# Nanobody designs against a putative Cyanobium pili assembly chaperone

The target is a putative Gram-negative pili assembly chaperone from unclassified Cyanobium, possibly a single domain of it.

Target sequence: MGSERPCVSLCSESLLGSLCREADRLWQRCRSLAGALERCMDPHLRARLSAELADLQRRRGELERLARAWHRRGGLDPLLLAFLAEISSRSIGRGVGEAL

Starting nanobody, numbered sequentially along the chain: QVQLVESGGGLVQAGGSLRLSCAASGNGIKPKAMGWYRQTPGSQRELVATIFYFGGTSAGNTNYVDSVKGRFTISGDNAKNTVYLQMSSLKPEDTAVYYCNLLYIDYRSNKAYQYWGQGTQVTVSS

The two are predicted to dock like this:
């Protein structure tokens, strides 16, 4: 029996794929919060936005460290690990221009 | 559904150069990353070079395996969903089938998908 599989890898259904998606959403959310902070003049709201941003940045740090640990371990898809590390450390910008 | 087509492989003498291309066609999916893997008979595929996409910008970060740093350059054309691998100072140990790969994140299915090309043979003779 010939076994022809689709181009989608089994990793697309994995914990690692799910973490890549989470990390991508975190990056987008952090950029949004950073932009909101630049526009916000209310000290109380600024404090709340800053606290949320700090929490999300902490989670991003966890994902970056996880990607590096798993890379050393081996056995997982290297492109997904590289993406997880990249998006978790990518600049969130400040809304005045794109981070370089 | 995404189709990847590699081209540009062939036979070249040691010290020579080749440029591989990978064109992504299909639904206009915006990839999160594209890269090149290579494989020799009896071995697992090895990630060689990666380019990451930064939202709607044309710029992307790149990464390479140590054995090709300074010799290979990955680049992309976001408008064409195409990635290139410029290979210079080729060595016999670079002989392999080279595969293009594309990472897409689908928020509807909450999954990351990888798409593979058919591969293109690179043979470096001494």
């Amino acid at each position: 029996m010939g076994s022809e599989r689709p181009c989608v890898s089994l990793c697309s259904e994995s914990l690692l794929g799910s973490l890549c998606r989470e990390a991508d959403r975190l990056w987008q959310r952090c950029r949004s919060l950073a932009g909101a902070l630049e526009r916000c003049m209310d000290p109380h709201l600024r404090a709340r936005l800053s606290a949320e941003l700090a929490d999300l940045q902490r989670r991003r740090g966890e994902l970056e460290r996880l990607a590096r640990a798993w890379h050393r371990r081996g056995g997982l898809d290297p492109l997904l690990l590289a993406f997880l590390a990249e998006i978790s450390s990518r600049s969130i910008g400040r809304g005045v221009g794109e981070a370089l | 559904q995404v189709q990847l087509v590699e081209s540009g492989g062939g036979l070249v003498q040691a010290g020579g150069s080749l440029r591989l291309s990978c064109a992504a066609s299909g639904n206009g999916i915006k990839p999160k990353a594209m890269g090149w893997y290579r494989q020799t008979p009896g071995s697992q595929r090895e990630l060689v070079a990666t380019i990451f996409y930064f939202g709607g910008t044309s710029a992307g970060n790149t990464n390479y395996v140590d054995s090709v740093k300074g010799r290979f350059t990955i680049s992309g054309d976001n408008a064409k969903n195409t990635v290139y691998l410029q290979m210079s100072s080729l060595k016999p140990e670079d002989t392999a089938v080279y595969y293009c790969n594309l990472l897409y994140i689908d928020y509807r299915s909450n999954k990351a998908y990888q798409y593979w090309g058919q591969g293109t043979q690179v043979t470096v003779s001494s």

All structures and effects described here come from computational prediction, not from measurement.

## 1. Y107S

Tyr107, in the nanobody's CDR3, lies against target Arg21 and Arg25 and hydrogen-bonds to Asp24. With serine here, the design is predicted to bind about as well as the starting sequence, which remains the baseline. Ser107 makes no stable contact, so the tyrosine's interactions appear to contribute little.

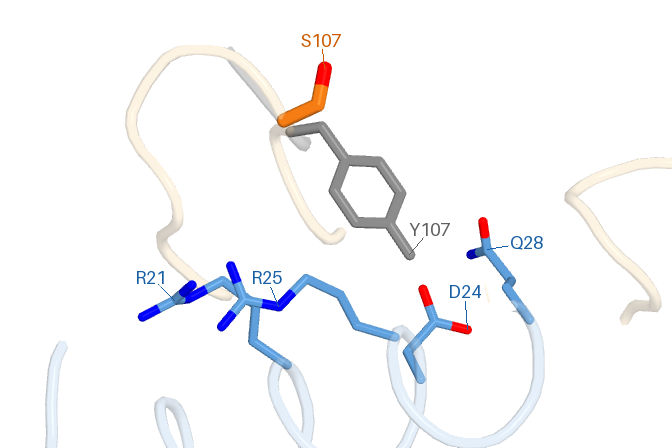
Y107S near target Arg21, Asp24, Arg25 and Gln28, with the old side chain in gray, the new one in orange and target residues in blue, as in all close-ups. Only one of the repeated predictions is pictured each time, with dashes for its possible hydrogen bonds; the text counts only contacts that most of the models share.

## 2. F52W

Phe52 in CDR2 rests on target Ala82, Phe83 and Glu86, along one helix. The tryptophan version is predicted to bind far worse and is dropped.

Trp52 keeps those partners and also reaches Leu79, but framework Tyr37 loses its packing on target Pro78 and Leu79. New contacts appear at target Ser18 and Pro6. The larger ring probably shifts how the nanobody sits on the helix.

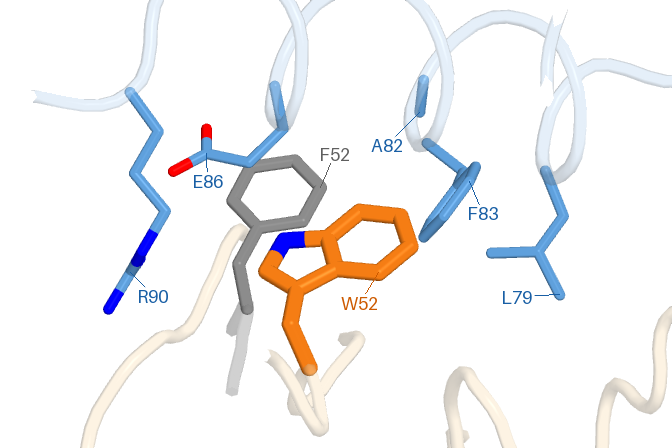
F52W with target Leu79, Ala82, Phe83 and Glu86.

## 3. L103I + Y107W

Both positions are in CDR3: Leu103 covers target Leu80 and Phe83, while Tyr107 meets Arg21, Asp24 and Arg25. This design is predicted to bind worse, and the baseline stands.

Ile103 retains both hydrophobic partners and adds Leu79, whereas Trp107 has no lasting contact. Since serine is tolerated at 107, isoleucine's branching near the backbone may be the problem, though a cost from the bulky tryptophan cannot be excluded.

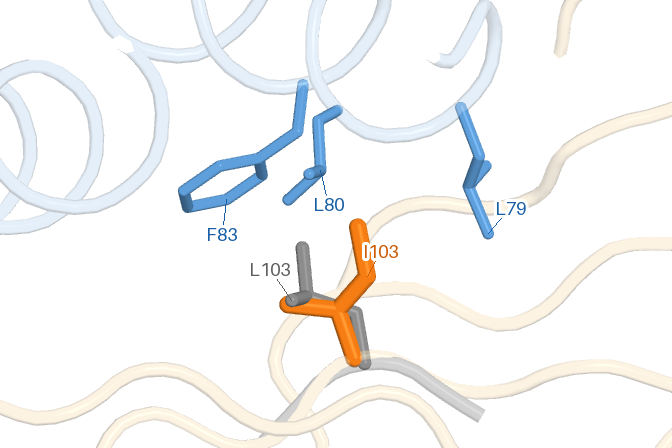
L103I with target Leu79, Leu80 and Phe83.

## 4. I105T + A112S

In CDR3, Ile105 bridges target Arg21, Asp24 and Phe83, and Ala112 sits against Gly17. The pair is predicted to bind worse and is not kept.

Thr105 has no consistent partner, and Tyr107 comes away from target Arg25. Ser112 forms a backbone-to-backbone hydrogen bond with target Cys11. Losing isoleucine's hydrophobic bridge between two helices is a plausible cause, but neither substitution is tested alone.

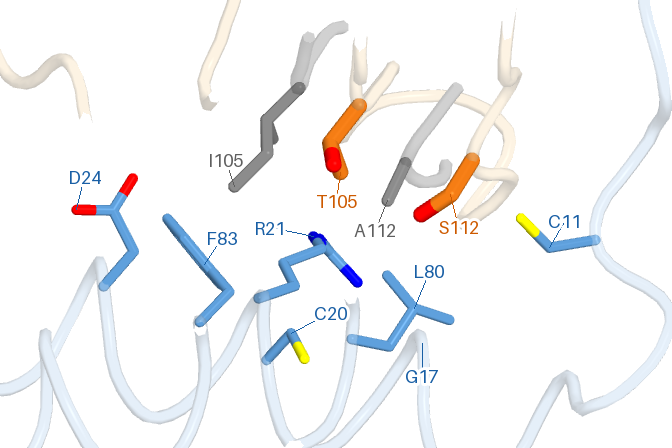
I105T + A112S with target Cys11, Gly17, Arg21, Asp24 and Phe83.

## 5. F54W + Q114L

Phe54 in CDR2 contacts target Trp27 and Arg90. Gln114 in CDR3 pairs its backbone with that of target Ser9, hydrogen-bonds to Asp77 and touches Leu80. The design is predicted to bind better, and both substitutions enter the baseline.

Trp54 contacts only Arg90. Leu114 preserves the Ser9 bond and lies against Asp77 and Leu80, giving up the side-chain hydrogen bond. Binder Thr50 loosens from target Leu79. The contacts offer no clear explanation for the gain, which could come from either position.

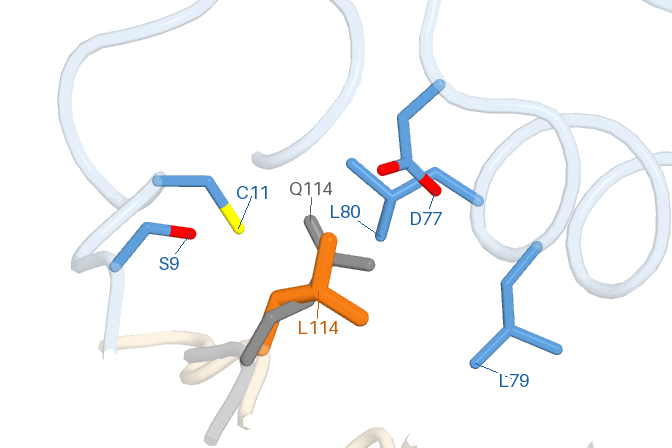
Q114L with target Ser9, Cys11, Asp77 and Leu80.

## 6. L102Q

Leu102 in CDR3 only grazes target Leu79. Glutamine leaves predicted binding essentially unchanged, so the baseline keeps leucine.

Gln102 has no persistent contact, while binder Ala33 settles on target Leu79 and Phe83, and Thr50 returns to Leu79. Position 102 seems peripheral enough to accept a polar side chain.

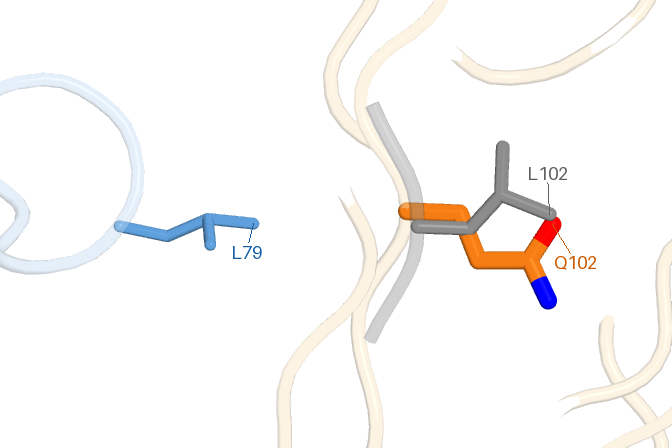
L102Q beside target Leu79.

## 7. Y53R + Y113H

Tyr53 in CDR2 brushes target Arg90, and Tyr113 in CDR3 leans on Leu10. Together the substitutions are predicted to bind worse, and both are discarded.

Arg53 forms a salt bridge with Glu86 but also presses against the like-charged Arg90. His113 leaves Leu10 and just skims Cys11. Charge repulsion, lost hydrophobic packing or both may outweigh the new salt bridge.

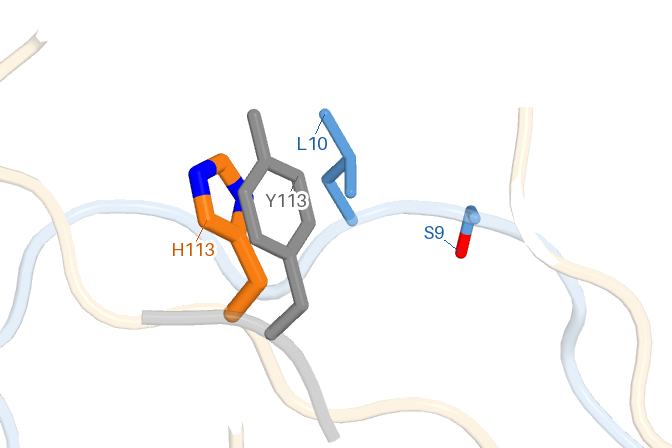
Y113H with target Ser9 and Leu10.

## 8. F52L + Y107F

Phe52 sits on target Ala82, Phe83 and Glu86, and in this baseline Tyr107 touches and hydrogen-bonds to Asp24. The resulting design is predicted to bind far worse and is set aside.

Leu52 reaches the same partners as phenylalanine. Phe107 lacks the hydroxyl and loses hold of Asp24. The earlier results at these positions make 52 the likelier source of the loss.

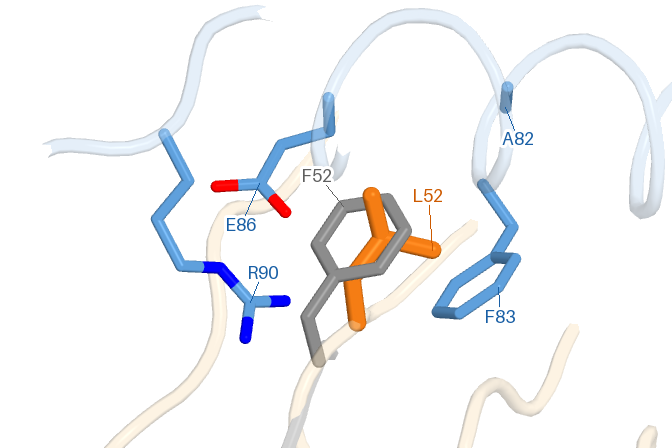
F52L with target Ala82, Phe83, Glu86 and Arg90.

## 9. F52L

Leucine now replaces Phe52 on target Ala82, Phe83 and Glu86 with Tyr107 left in place. This design too is predicted to bind far worse than the baseline, which is retained.

F52L alone is therefore enough to account for the previous result. Leu52 keeps the same neighbors, although binder Asn101 slips off target Leu79. With both a larger ring and an aliphatic chain faring badly, the site probably depends on the size and flat shape of a phenyl ring.

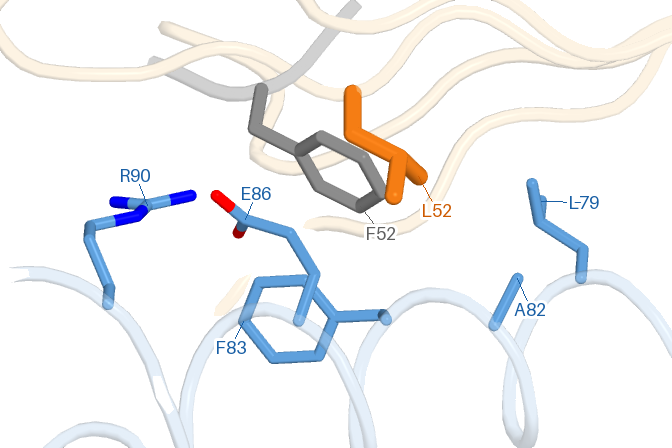
F52L with target Leu79, Ala82, Phe83 and Glu86.

## 10. T50S + L102I

Thr50 in CDR2 and Leu102 in CDR3 each make only marginal contact with target Leu79. The combination is predicted to bind far worse and is not carried forward.

Ser50 still grazes Leu79, and Ile102 has no steady partner. Binder Asn101 loses Leu79 and Tyr107 loses its packing on Asp24, while Ala33 gains Leu79. These modest changes hardly explain so large a drop. One or both substitutions may disturb the support of the binding loops.

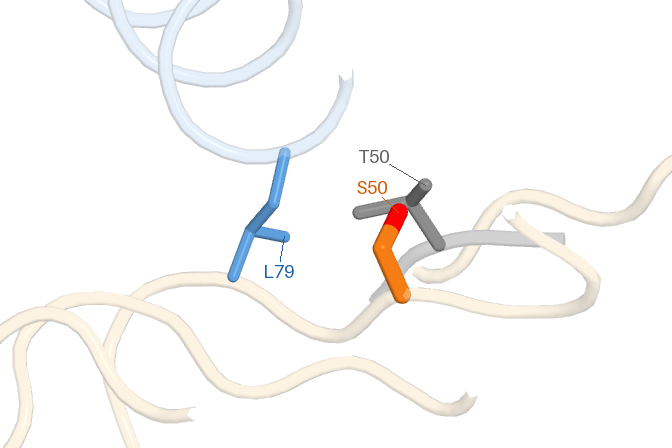
T50S beside target Leu79.

## 11. W54D + N101Q

Trp54 in CDR2 lies against target Arg90, and Asn101 at the base of CDR3 against Leu79. This pair is predicted to bind better and becomes the baseline.

Asp54 contacts both Trp27 and Arg90, and the backbone of binder Tyr53 hydrogen-bonds to Arg90. A negative charge plausibly suits this arginine-bearing region, although no salt bridge is modelled. Gln101, one methylene longer than asparagine, keeps Leu79 and takes over from Tyr37 in hydrogen-bonding to target Asp77. Binder Ala33 also meets Leu79. Either substitution could supply the gain.

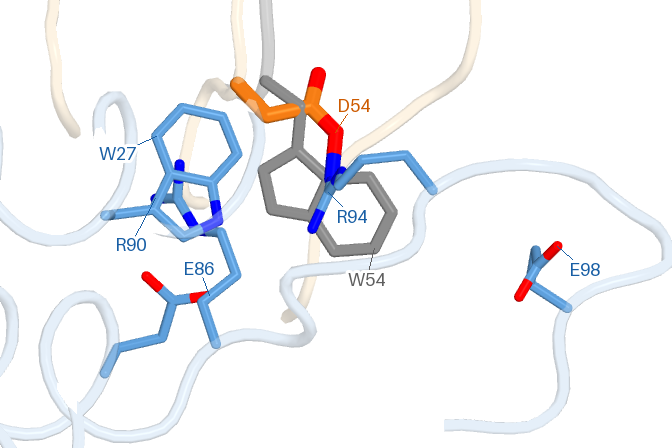
W54D with target Trp27, Glu86, Arg90 and Arg94.

## 12. G35T + D54L

Gly35 in CDR1 is just within reach of target Leu79, while Asp54 meets Trp27 and Arg90. The new design is predicted to bind worse, so the baseline holds.

Thr35 packs against Leu79, but binder Ala33 loses that contact, which suggests crowding. Leu54 keeps Arg90 but gives up Trp27 and the negative charge. The two effects cannot be separated.

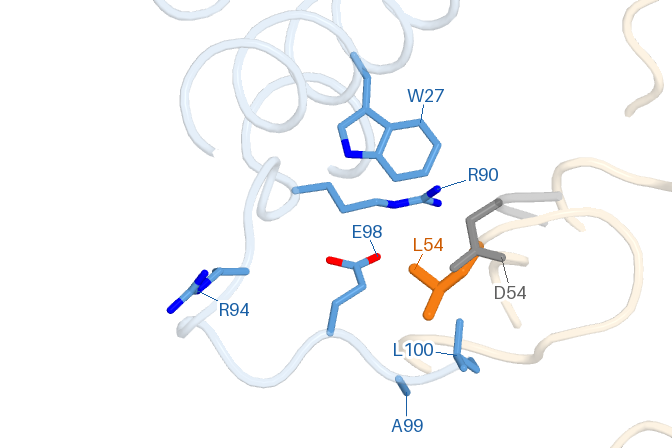
D54L with target Trp27, Arg90 and Arg94.

## 13. F52K + N110Q

Phe52 covers target Ala82, Phe83 and Glu86, and Asn110 in CDR3 touches Arg21. With both replaced, the nanobody is predicted to bind far worse, and neither substitution is adopted.

Lys52 loses Ala82 and forms no salt bridge despite lying against Glu86. Gln110 hydrogen-bonds to Arg21 through its backbone. Loss of the phenyl ring is the likely cause, in line with the other replacements at 52.

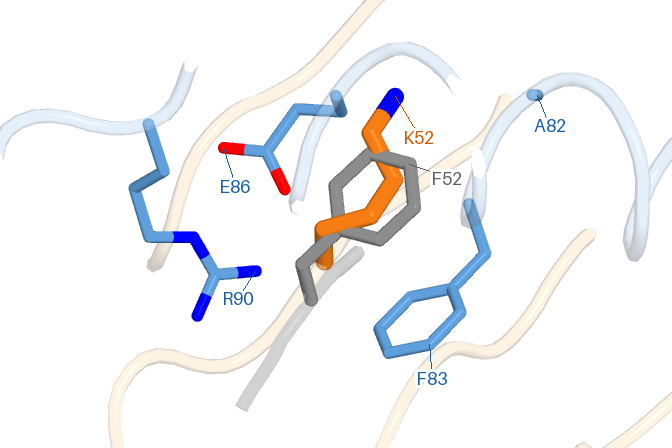
F52K with target Ala82, Phe83, Glu86 and Arg90.

## 14. L102T + Y107F

Leu102 skims target Leu79, and Tyr107 here contacts Arg21, Asp24 and Arg25, with a hydrogen bond to Asp24. The design is predicted to bind about the same, leaving the baseline unchanged.

Thr102 stays marginal, and Phe107 makes no stable contact. Binder Lys111 picks up target Leu10, and Trp116 forms a backbone hydrogen bond with Cys7. These may offset a small loss, but the outcome also fits earlier signs that neither original side chain is essential.

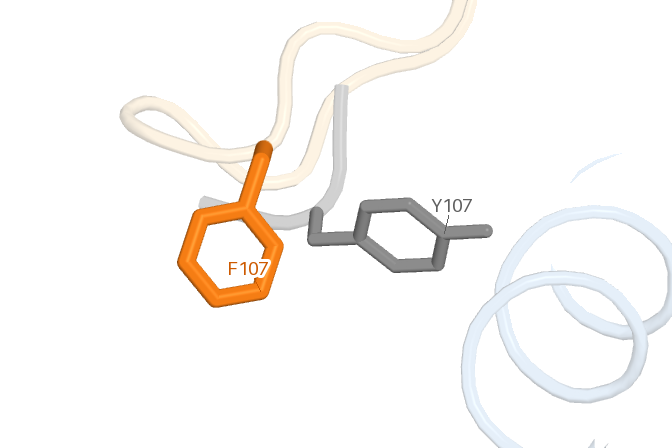
Y107F, with the old binder laid onto the new pose and no target residue close enough to be drawn.

## 15. A112L

Ala112 in CDR3 makes only faint contact with target Cys11 and Gly17. The leucine design is predicted to bind better and takes over as the baseline.

Leu112 nestles among Cys11, Gly17, Arg21 and Leu80, and its backbone hydrogen-bonds with that of Cys11. As the only substitution, it accounts for the gain. Serine makes the same backbone bond in design 4 without this packing, so leucine's particular advantage probably lies in filling a hollow that small side chains leave open.

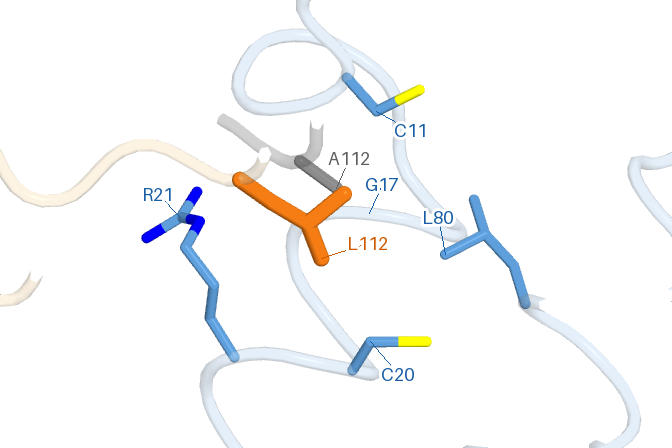
A112L with target Cys11, Gly17, Cys20, Arg21 and Leu80.

## 16. Y107T + L114Q

Tyr107 now rests on target Asp24 and hydrogen-bonds to it and to Gln28. Leu114 contacts Cys11, Asp77 and Leu80, with its backbone bonded to Ser9. Predicted binding is about level with the baseline, which stays.

Thr107 has no lasting partner. Gln114 loses Ser9 and Cys11, keeps Leu80 and hydrogen-bonds to Asp77, while binder Gln101 loses its own bond to that aspartate. Position 114 thus appears to accept either side chain, so Q114L cannot be assumed to explain the gain in design 5.

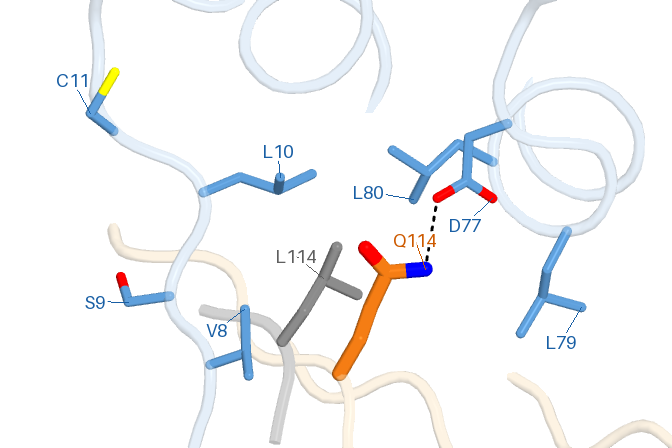
L114Q with target Ser9, Cys11, Asp77 and Leu80.

## Final design

The best design overall is design 15, carrying F54D + N101Q + A112L + Q114L. It is predicted to bind far better than the starting nanobody, and its interface is modelled with confidence.

Final sequence: QVQLVESGGGLVQAGGSLRLSCAASGNGIKPKAMGWYRQTPGSQRELVATIFYDGGTSAGNTNYVDSVKGRFTISGDNAKNTVYLQMSSLKPEDTAVYYCQLLYIDYRSNKLYLYWGQGTQVTVSS

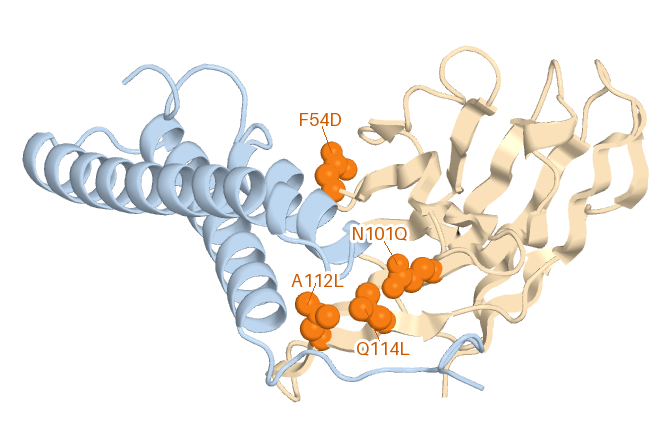
The whole final complex, with the target in pale blue, the nanobody in pale orange and side chains that differ from the start as orange spheres.

## What the target wants from a binder

The predictions favor close hydrophobic packing along the target helix that carries Pro78, Leu79, Leu80, Ala82 and Phe83. Binder Phe52 is the clearest requirement, since every design replacing it is predicted to bind far worse. Leu103 and Ile105 cover the neighboring surface, and Ala33, Tyr37, Leu47 and Thr50 surround Pro78 and Leu79. The clearest gain comes from leucine at 112, between the target's N-terminal loop and its helices.

Polar contacts frame this core. Binder Lys32 forms a salt bridge with Asp24, Asn61 hydrogen-bonds to Glu86, and the CDR3 backbone pairs with Ser9 and Cys11. The predictions also favor Asp54 near Arg90 and Gln101 reaching Asp77, though only as a tested pair.

Binder positions 102, 107 and 114 are more forgiving: glutamine or threonine is tolerated at 102, serine, threonine or phenylalanine at 107, and leucine or glutamine at 114. Paired substitutions give more tentative warnings against a positive charge beside target Arg90, added bulk at binder position 35, and smaller or more polar residues at 50, 105 and 113. Added contacts alone are a poor guide, as Trp52 touches more of this target than phenylalanine does and is still predicted to bind far worse.